# A minibinder against the helical face of a winged helix protein

A single phenylalanine, the only one in the chain, sits amid a leucine-rich run of helices in the target, a winged helix DNA-binding protein from Streptomyces. A 94-residue helical minibinder is modelled against this face.

Target sequence: MQSTAGLSLSRAKVLQALAARGALHQAQLADALGQAQRSVTQIVEGLQRAGLVTRTGDTEDRRRKTVSLTDKGRTTLAMAEQAGTHALRQLFGSLDPQQTASMEALLARLGTTLAR

Starting binder: SKKKQILLVEFIAAMYRFERTDDKKKEKKYEKAEKKIRKEFAKDPKKEQFLHDVIWGLDDIAFNAIENGGEDKNEIVKILKDHIEDSLEELGNQ

Predicted structure:
């Protein structure tokens, strides 16, 4: 499975939540993402090992440790978002009229659902 | 509401306009529209998360398609559509 500029969806969701909401406890991250705490812990440990987040706190309960973005984490997220957006623009620019029409119809359904 | 209908039109235009313009003034206008849509839906965390998941998935599919040498565009479009449809079904099952 490929990932956008080396950043998987699961890692990107954690970084995005931290970017939007600031530092969060691991339990708060699990709640925000609708994911099991064990899964979030594994993702956060990988992110910390890569230097993208830090964990702080003196408690033995990992769910109460605070997770914060590093400067490298902010930069990595921004680069992945830019690479993905560039690729999407390139792909959409290459579509023929029939492909464009079918994508437009589906996007219209998305817009209608979001209006509700 | 009429405000949400306007945002939907701008959202669709932002997603669609990426293929139609290299005009930097229009690009800035569409980027502003996208930020406005995201800001409006930030008031509803579930809709905000849904929007993030949809956009990230589209970005990821496009990125991988280009990295793998420009696969069959009909197949790529099918994958894009499947992602949006799967997301809509998940939201509707809440």
């Amino acid at each position: 499975m490929q990932s956008t500029a080396g950043l998987s969806l699961s890692r990107a969701k954690v970084l995005q939540a931290l970017a939007a909401r600031g530092a969060l406890h691991q339990a708060q991250l699990a709640d925000a993402l609708g994911q099991a705490q064990r899964s979030v812990t594994q993702i956060v440990e990988g992110l910390q090992r890569a230097g993208l987040v830090t964990r702080t706190g003196d408690t033995e309960d990992r769910r109460r440790k605070t997770v914060s973005l590093t400067d490298k984490g902010r930069t990595t997220l921004a680069m992945a978002e830019q690479a993905g957006t560039h690729a999407l623009r390139q792909l959409f620019g290459s579509l023929d009229p029939q492909q464009t029409a079918s994508m437009e119809a589906l996007l219209a359904r998305l817009g209608t659902t979001l209006a509700r | 509401s009429k405000k949400k209908q306007i945002l939907l039109v701008e959202f669709i235009a932002a997603m669609y306009r990426f293929e139609r313009t290299d005009d930097k003034k229009k690009e800035k206008k569409y980027e502003k529209a996208e930020k406005k849509i995201r800001k409006e839906f930030a008031k509803d965390p579930k809709k905000e998360q849904f929007l993030h998941d949809v956009i990230w998935g589209l970005d990821d599919i496009a990125f991988n398609a280009i990295e793998n040498g420009g696969e069959d565009k009909n197949e790529i479009v099918k994958i894009l559509k499947d992602h949006i449809e799967d997301s809509l079904e998940e939201l509707g099952n809440q």

Every structure and binding effect here, however believable, is computed rather than measured. Mutations are always in the binder. Each mutant is built on and compared with the working design, the best so far, which at first is the starting binder.

## Around target Phe92 and Arg89

The first mutant changes Tyr16 to Phe and Gly57 to Asp, and predicted affinity is higher. Tyr16, in the binder's first helix, only grazes target Phe92, whereas Phe16 nestles among target Phe92, Leu95, Thr100, Met103, Glu104 and Leu107. Shedding the hydroxyl plausibly lets the ring enter this largely greasy pocket. Asp57 has no steady contact, but the pose shifts and neither mutation is tested alone. Both enter the working design.

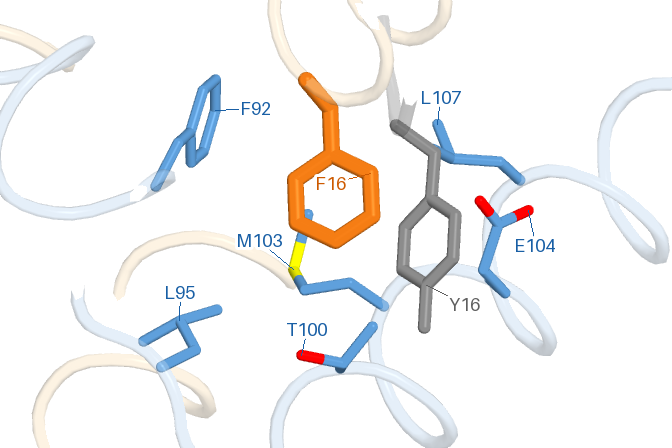
Tyr16 to Phe among target Phe92, Leu95, Met103 and Leu107, with the old side chain gray, the new one orange and target residues blue. The close-ups each come from a single predicted structure, whose polar contacts are dashed; some don't hold up in repeat predictions, and the text doesn't count them.

Gln5 to Leu, Met15 to Asp and Glu34 to Met are together expected to hurt. The pose moves, and position 5 leaves target Leu114. Asp15 takes over the salt bridge to target Arg89 from position 34, but gives up methionine's packing against target Thr85 and Leu88. Relocating a charge pair may be poor payment for lost nonpolar contact.

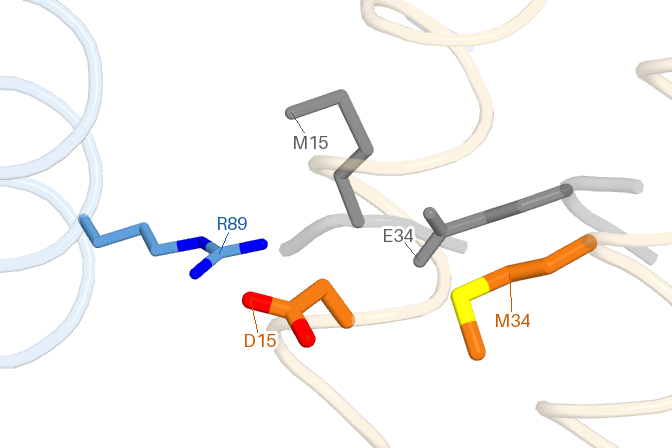
Met15 to Asp and Glu34 to Met near target Arg89, with the old binder laid onto the new pose.

With Glu19 to Ile and Lys81 to Leu, predicted affinity is lower. Both positions keep their packing, but 19 loses a salt bridge to target Arg89 and 81 loses a hydrogen bond to target Ser102. The binder's Met15 also slips from its contacts. Which loss matters is unresolved.

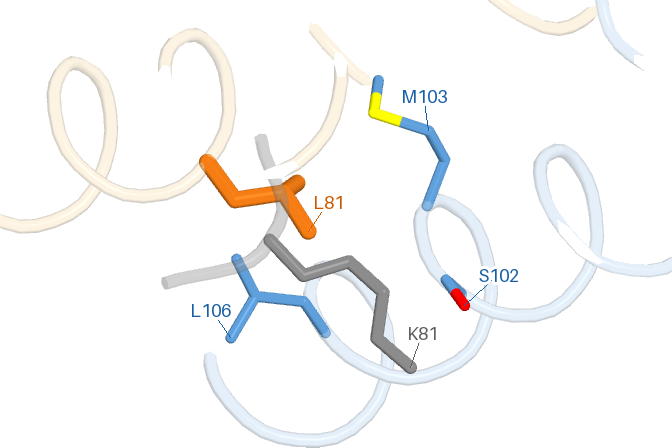
Lys81 to Leu beside target Ser102, Met103 and Leu106.

Arg20 to His, on its own, lowers predicted affinity sharply. From the loop after the first helix, arginine hydrogen-bonds to target Thr100 and the backbone of target Phe92, Gly93 and Leu95. Histidine keeps only the bond to Phe92, probably because it lacks the reach and multiple donors of arginine.

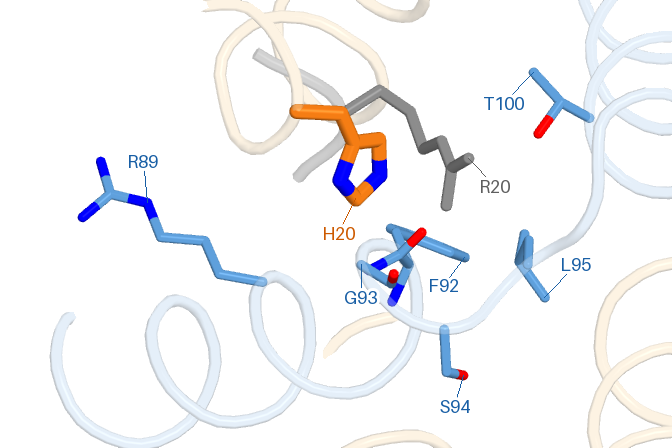
Arg20 to His beside target Phe92, Gly93, Leu95 and Thr100.

The combination of Glu19 to Leu, Gly70 to Leu and Asn74 to Asp is expected to help. Leu19 forgoes the salt bridge but lies against target Thr85 and Arg89, with a backbone hydrogen bond to the latter. Leu70 gives a previously idle loop position a contact with target Leu91, and Asp74 preserves the hydrogen bond to target Gln99. Added nonpolar burial is a reasonable explanation, though the credit cannot be divided. All three are carried forward.

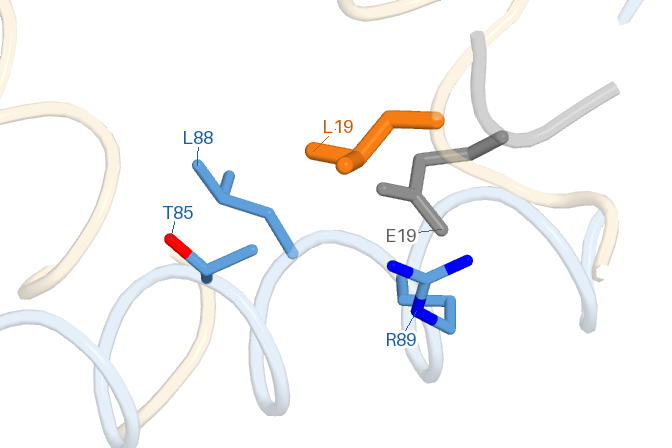
Glu19 to Leu near target Thr85, Leu88 and Arg89, with the old binder laid onto the new pose.

Changing Asp22 to Trp and Ala42 to Tyr gives much lower predicted affinity. In the binder's loop, Asp22 forms a salt bridge with target Arg89, while tryptophan merely rests against it. Position 42 has no steady target contact either way, so the cost could be the lost charge pair or strain within the binder.

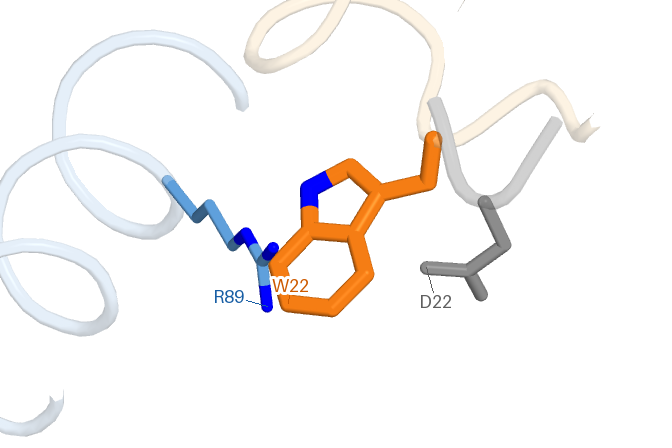
Asp22 to Trp next to target Arg89.

## The flanks of the interface

Glu85 to Leu leaves predicted affinity about the same. This fourth-helix position exchanges a salt bridge to target Arg109 and contact with target Leu106 for contact with target Leu110, apparently an even trade. The working design keeps Glu85.

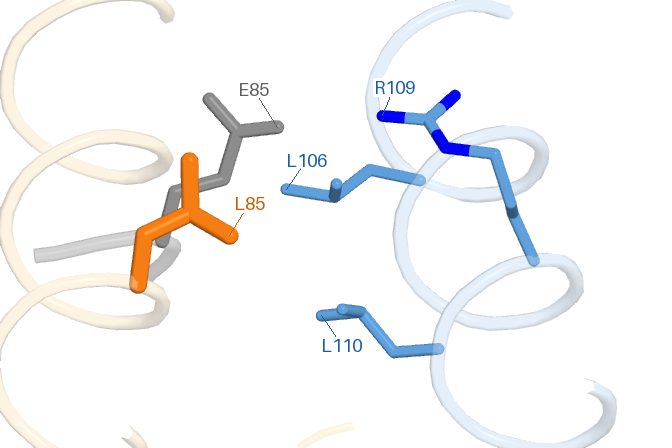
Glu85 to Leu near target Leu106, Arg109 and Leu110.

Leu19 to Arg with Ile66 to Phe is expected to hurt badly. The mutant has no reliable modelled placement, so its contacts cannot be read. Arg19 would bring positive charge next to target Arg89, and Phe66 might crowd target Ala87 and Gln90, where isoleucine fits. Both explanations are conjecture.

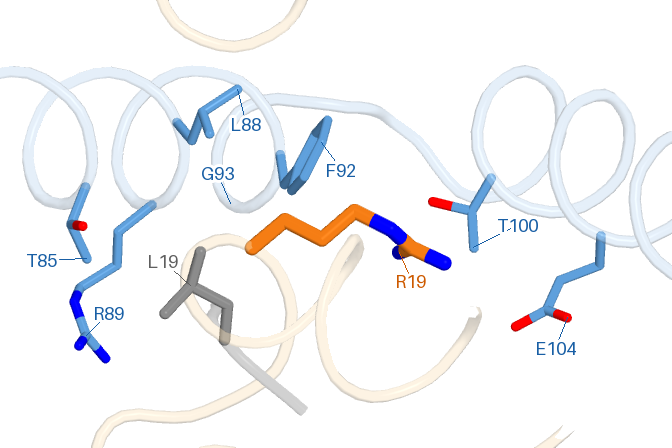
Leu19 to Arg near target Thr85, Leu88 and Arg89, with the mutant laid onto the earlier design's pose.

Lys46 to Arg makes no real difference to predicted affinity. Lysine has no steady partner, whereas arginine reaches target Asp31 with a salt bridge and a bond to its backbone. Such peripheral pairs may gain little over contact with water, and the mutation is not kept.

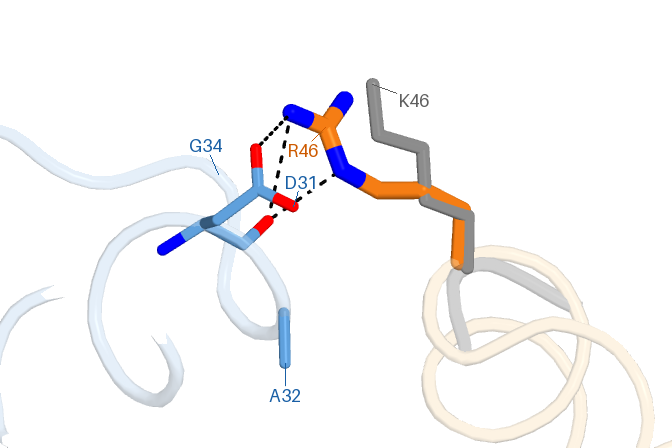
Lys46 to Arg near target Asp31, Ala32 and Gly34.

Predicted affinity is far lower with Lys2 to His, Phe16 to Lys and Phe63 to Gln. The pose shifts, and position 2 releases target Leu114 and Arg116. Lys16 retains only target Glu104 from the phenylalanine's pocket, while Gln63 hardly engages the surface where Phe63 covers target Ala83, Gly84 and Ala87. Putting polar groups in place of two well-packed rings likely contributes.

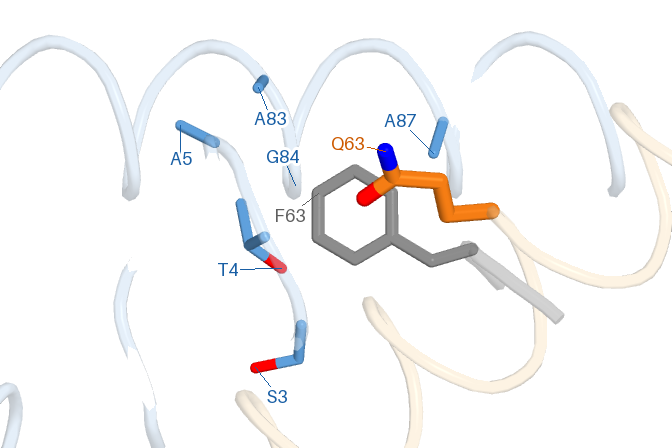
Phe63 to Gln near target Thr4, Ala83, Gly84 and Ala87.

## Along the target's C-terminal helix

Glu27 to Tyr plus Leu88 to Phe is expected to hurt. Tyr27 abandons a salt bridge to target Arg89. The binder's Phe88 keeps target Leu110 and reaches Leu114, but binder Val9 loses that same leucine. The larger ring may therefore only redistribute packing, leaving the lost bridge uncompensated.

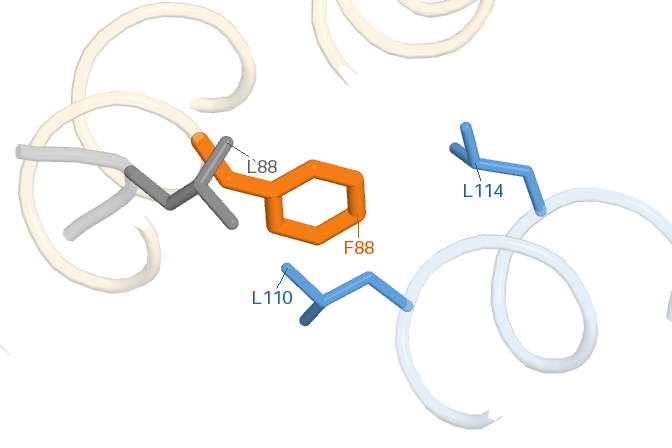
Binder Leu88 to Phe against target Leu110 and Leu114.

For Ala13 to Gly and Arg17 to Asp, predicted affinity falls steeply. Glycine removes the methyl group touching target Leu107 and may loosen the binder's first helix. Asp17 loses arginine's salt bridge to target Glu104 and could repel that acid.

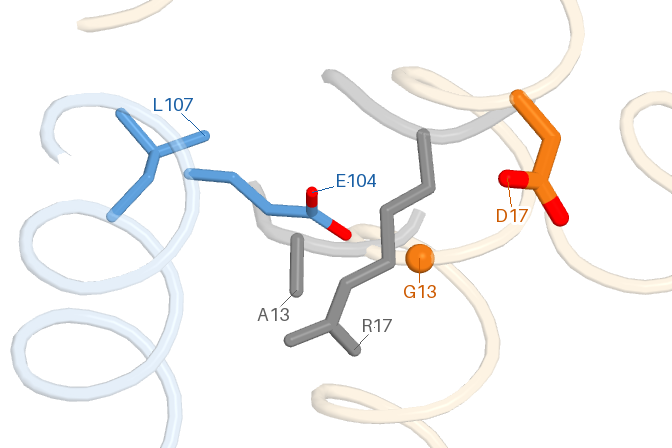
Arg17 to Asp and Ala13 to Gly near target Glu104 and Leu107.

Arg17 to Lys, Leu58 to Tyr and Lys81 to Ala leave predicted affinity essentially level. Lys17 also lacks the bridge to target Glu104, suggesting that this loss alone does not explain the previous mutant. Ala81 drops the bond to target Ser102 and most of its packing, while Tyr58 sits more firmly on target Leu88. Gains and losses may cancel, and none is adopted.

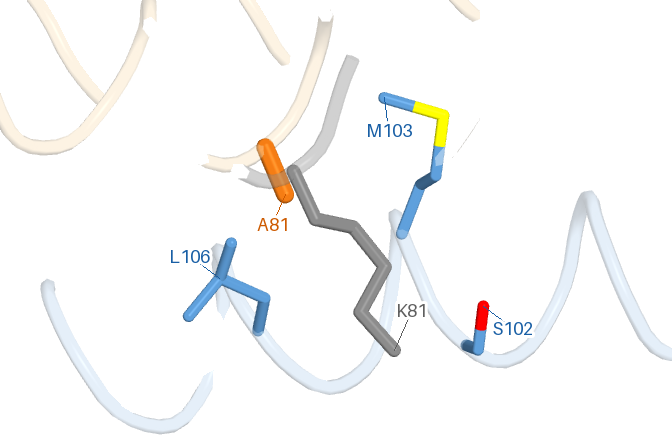
Lys81 to Ala beside target Ser102, Met103 and Leu106.

Ile76 to Met, Val77 to Ile and Glu85 to Arg have little net effect on predicted affinity. Met76 leaves target Leu91, and Ile77 matches valine's contacts with target Leu95, Gln99 and Met103. Arg85 puts like charge near target Arg109 without an evident penalty, so this edge seems tolerant. The working design stands.

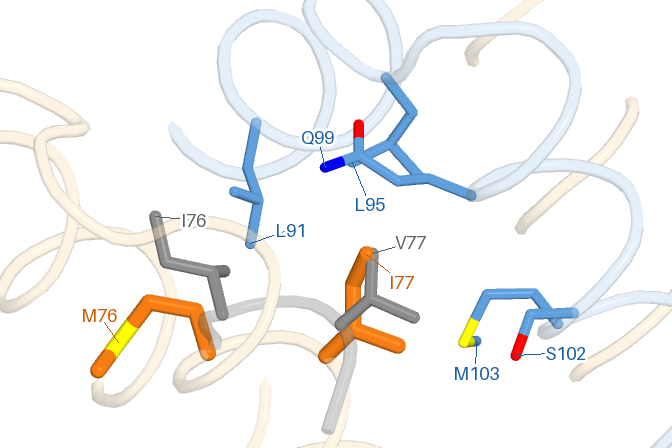
Val77 to Ile and Ile76 to Met near target Leu91, Leu95, Gln99 and Met103.

## Across the binder's helices

Gln49 to Met is expected neither to help nor to hurt. Methionine keeps the contact with target Leu33 and adds target Lys13 and Ala17. The contacts do not explain why this brings no gain, and Gln49 stays.

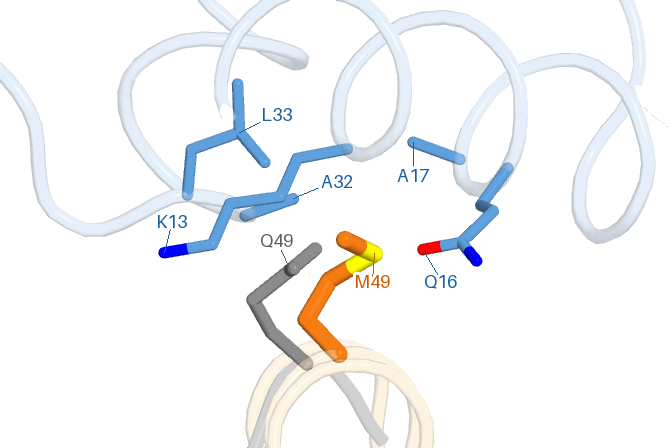
Gln49 to Met near target Lys13, Ala17 and Leu33.

With Leu19 to Thr and Ile84 to Trp, predicted affinity holds steady. Thr19 still touches target Arg89, swapping target Thr85 for Phe92. Trp84 moves from target Leu106 to Met103 and Leu107. Both seem to find substitute packing, and neither is retained.

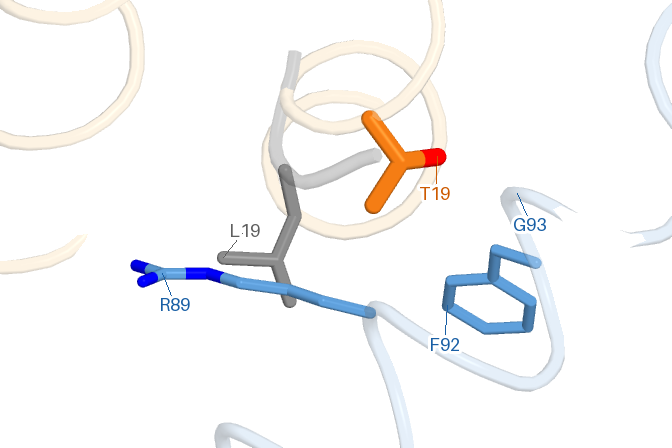
Leu19 to Thr near target Arg89, Phe92 and Gly93, with the old binder laid onto the new pose.

Lys73 to Ser leaves predicted affinity practically unchanged. Lysine bonds to the backbone of target Ser94, whereas the shorter serine bonds to target Gln99. One polar contact appears as good as the other, and Lys73 remains.

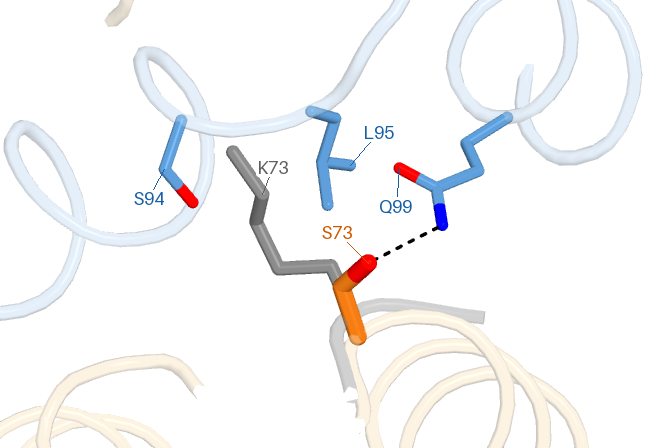
Lys73 to Ser near target Ser94, Leu95 and Gln99.

Arg38 to His with Asp59 to Glu is predicted to be neutral. Position 38 loses only a glancing contact with target Gln16. In the third helix, Glu59 keeps target Gly84 and extends to target Leu88, though a carboxylate is probably a poor partner for leucine. Neither is carried forward.

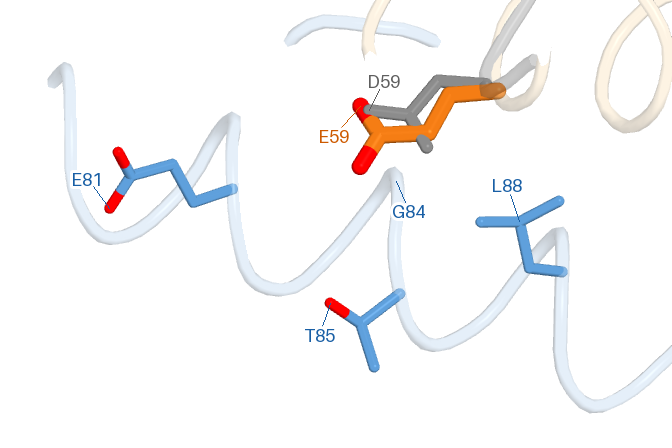
Asp59 to Glu near target Glu81, Gly84, Thr85 and Leu88.

Asp59 to Tyr, by itself, raises predicted affinity. Where aspartate touches only target Gly84, tyrosine also covers target Leu88 and hydrogen-bonds to target Thr85. Glycine leaves room on the helix for a ring, which may explain why tyrosine offers more than either acid. Nearby, binder Trp56 gains target Lys13 and Gln16, and binder Asp57 replaces Asp53 as the salt-bridge partner of Lys13. Tyr59 joins the working design.

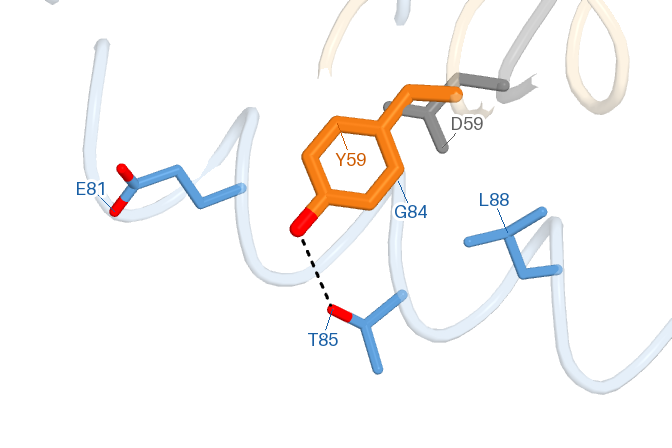
Asp59 to Tyr near target Glu81, Gly84, Thr85 and Leu88.

## What the target asks of a binder

The best design overall carries Phe16, Leu19, Asp57, Tyr59, Leu70 and Asp74. Its interface is confidently modelled, and its predicted affinity is far higher than that of the starting binder.

Final binder: SKKKQILLVEFIAAMFRFLRTDDKKKEKKYEKAEKKIRKEFAKDPKKEQFLHDVIWDLYDIAFNAIENGLEDKDEIVKILKDHIEDSLEELGNQ

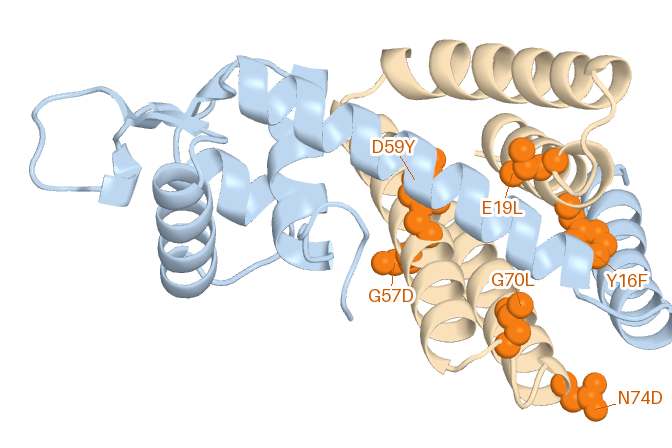
The whole final complex, with the target pale blue, the binder pale orange and side chains that differ from the start as orange spheres.

The predictions favor aromatic side chains on the target's nonpolar surfaces: Phe16 in the pocket by target Phe92, and Tyr59 and Phe63 around target Gly84. Binder Trp56, never varied, packs broadly nearby. Aliphatic residues complete the modelled interface, with Met15 and Leu19 by target Leu88, Leu70 on target Leu91 and Ala13 on target Leu107.

Among polar groups, the predictions favor arginine at binder position 20 and, less certainly, acids at 22 and 27 facing target Arg89. Positions 46, 49, 73 and 85 tolerate the changes tried, and extra contacts at 46 and 49 bring no predicted gain.

Histidine at 20 is the clearest thing to avoid. On the evidence of combined mutations, the predictions also argue against charge at 15 or 16, glutamine at 63, glycine at 13, a bulky ring at 66, and like charges facing target Arg89 or Glu104.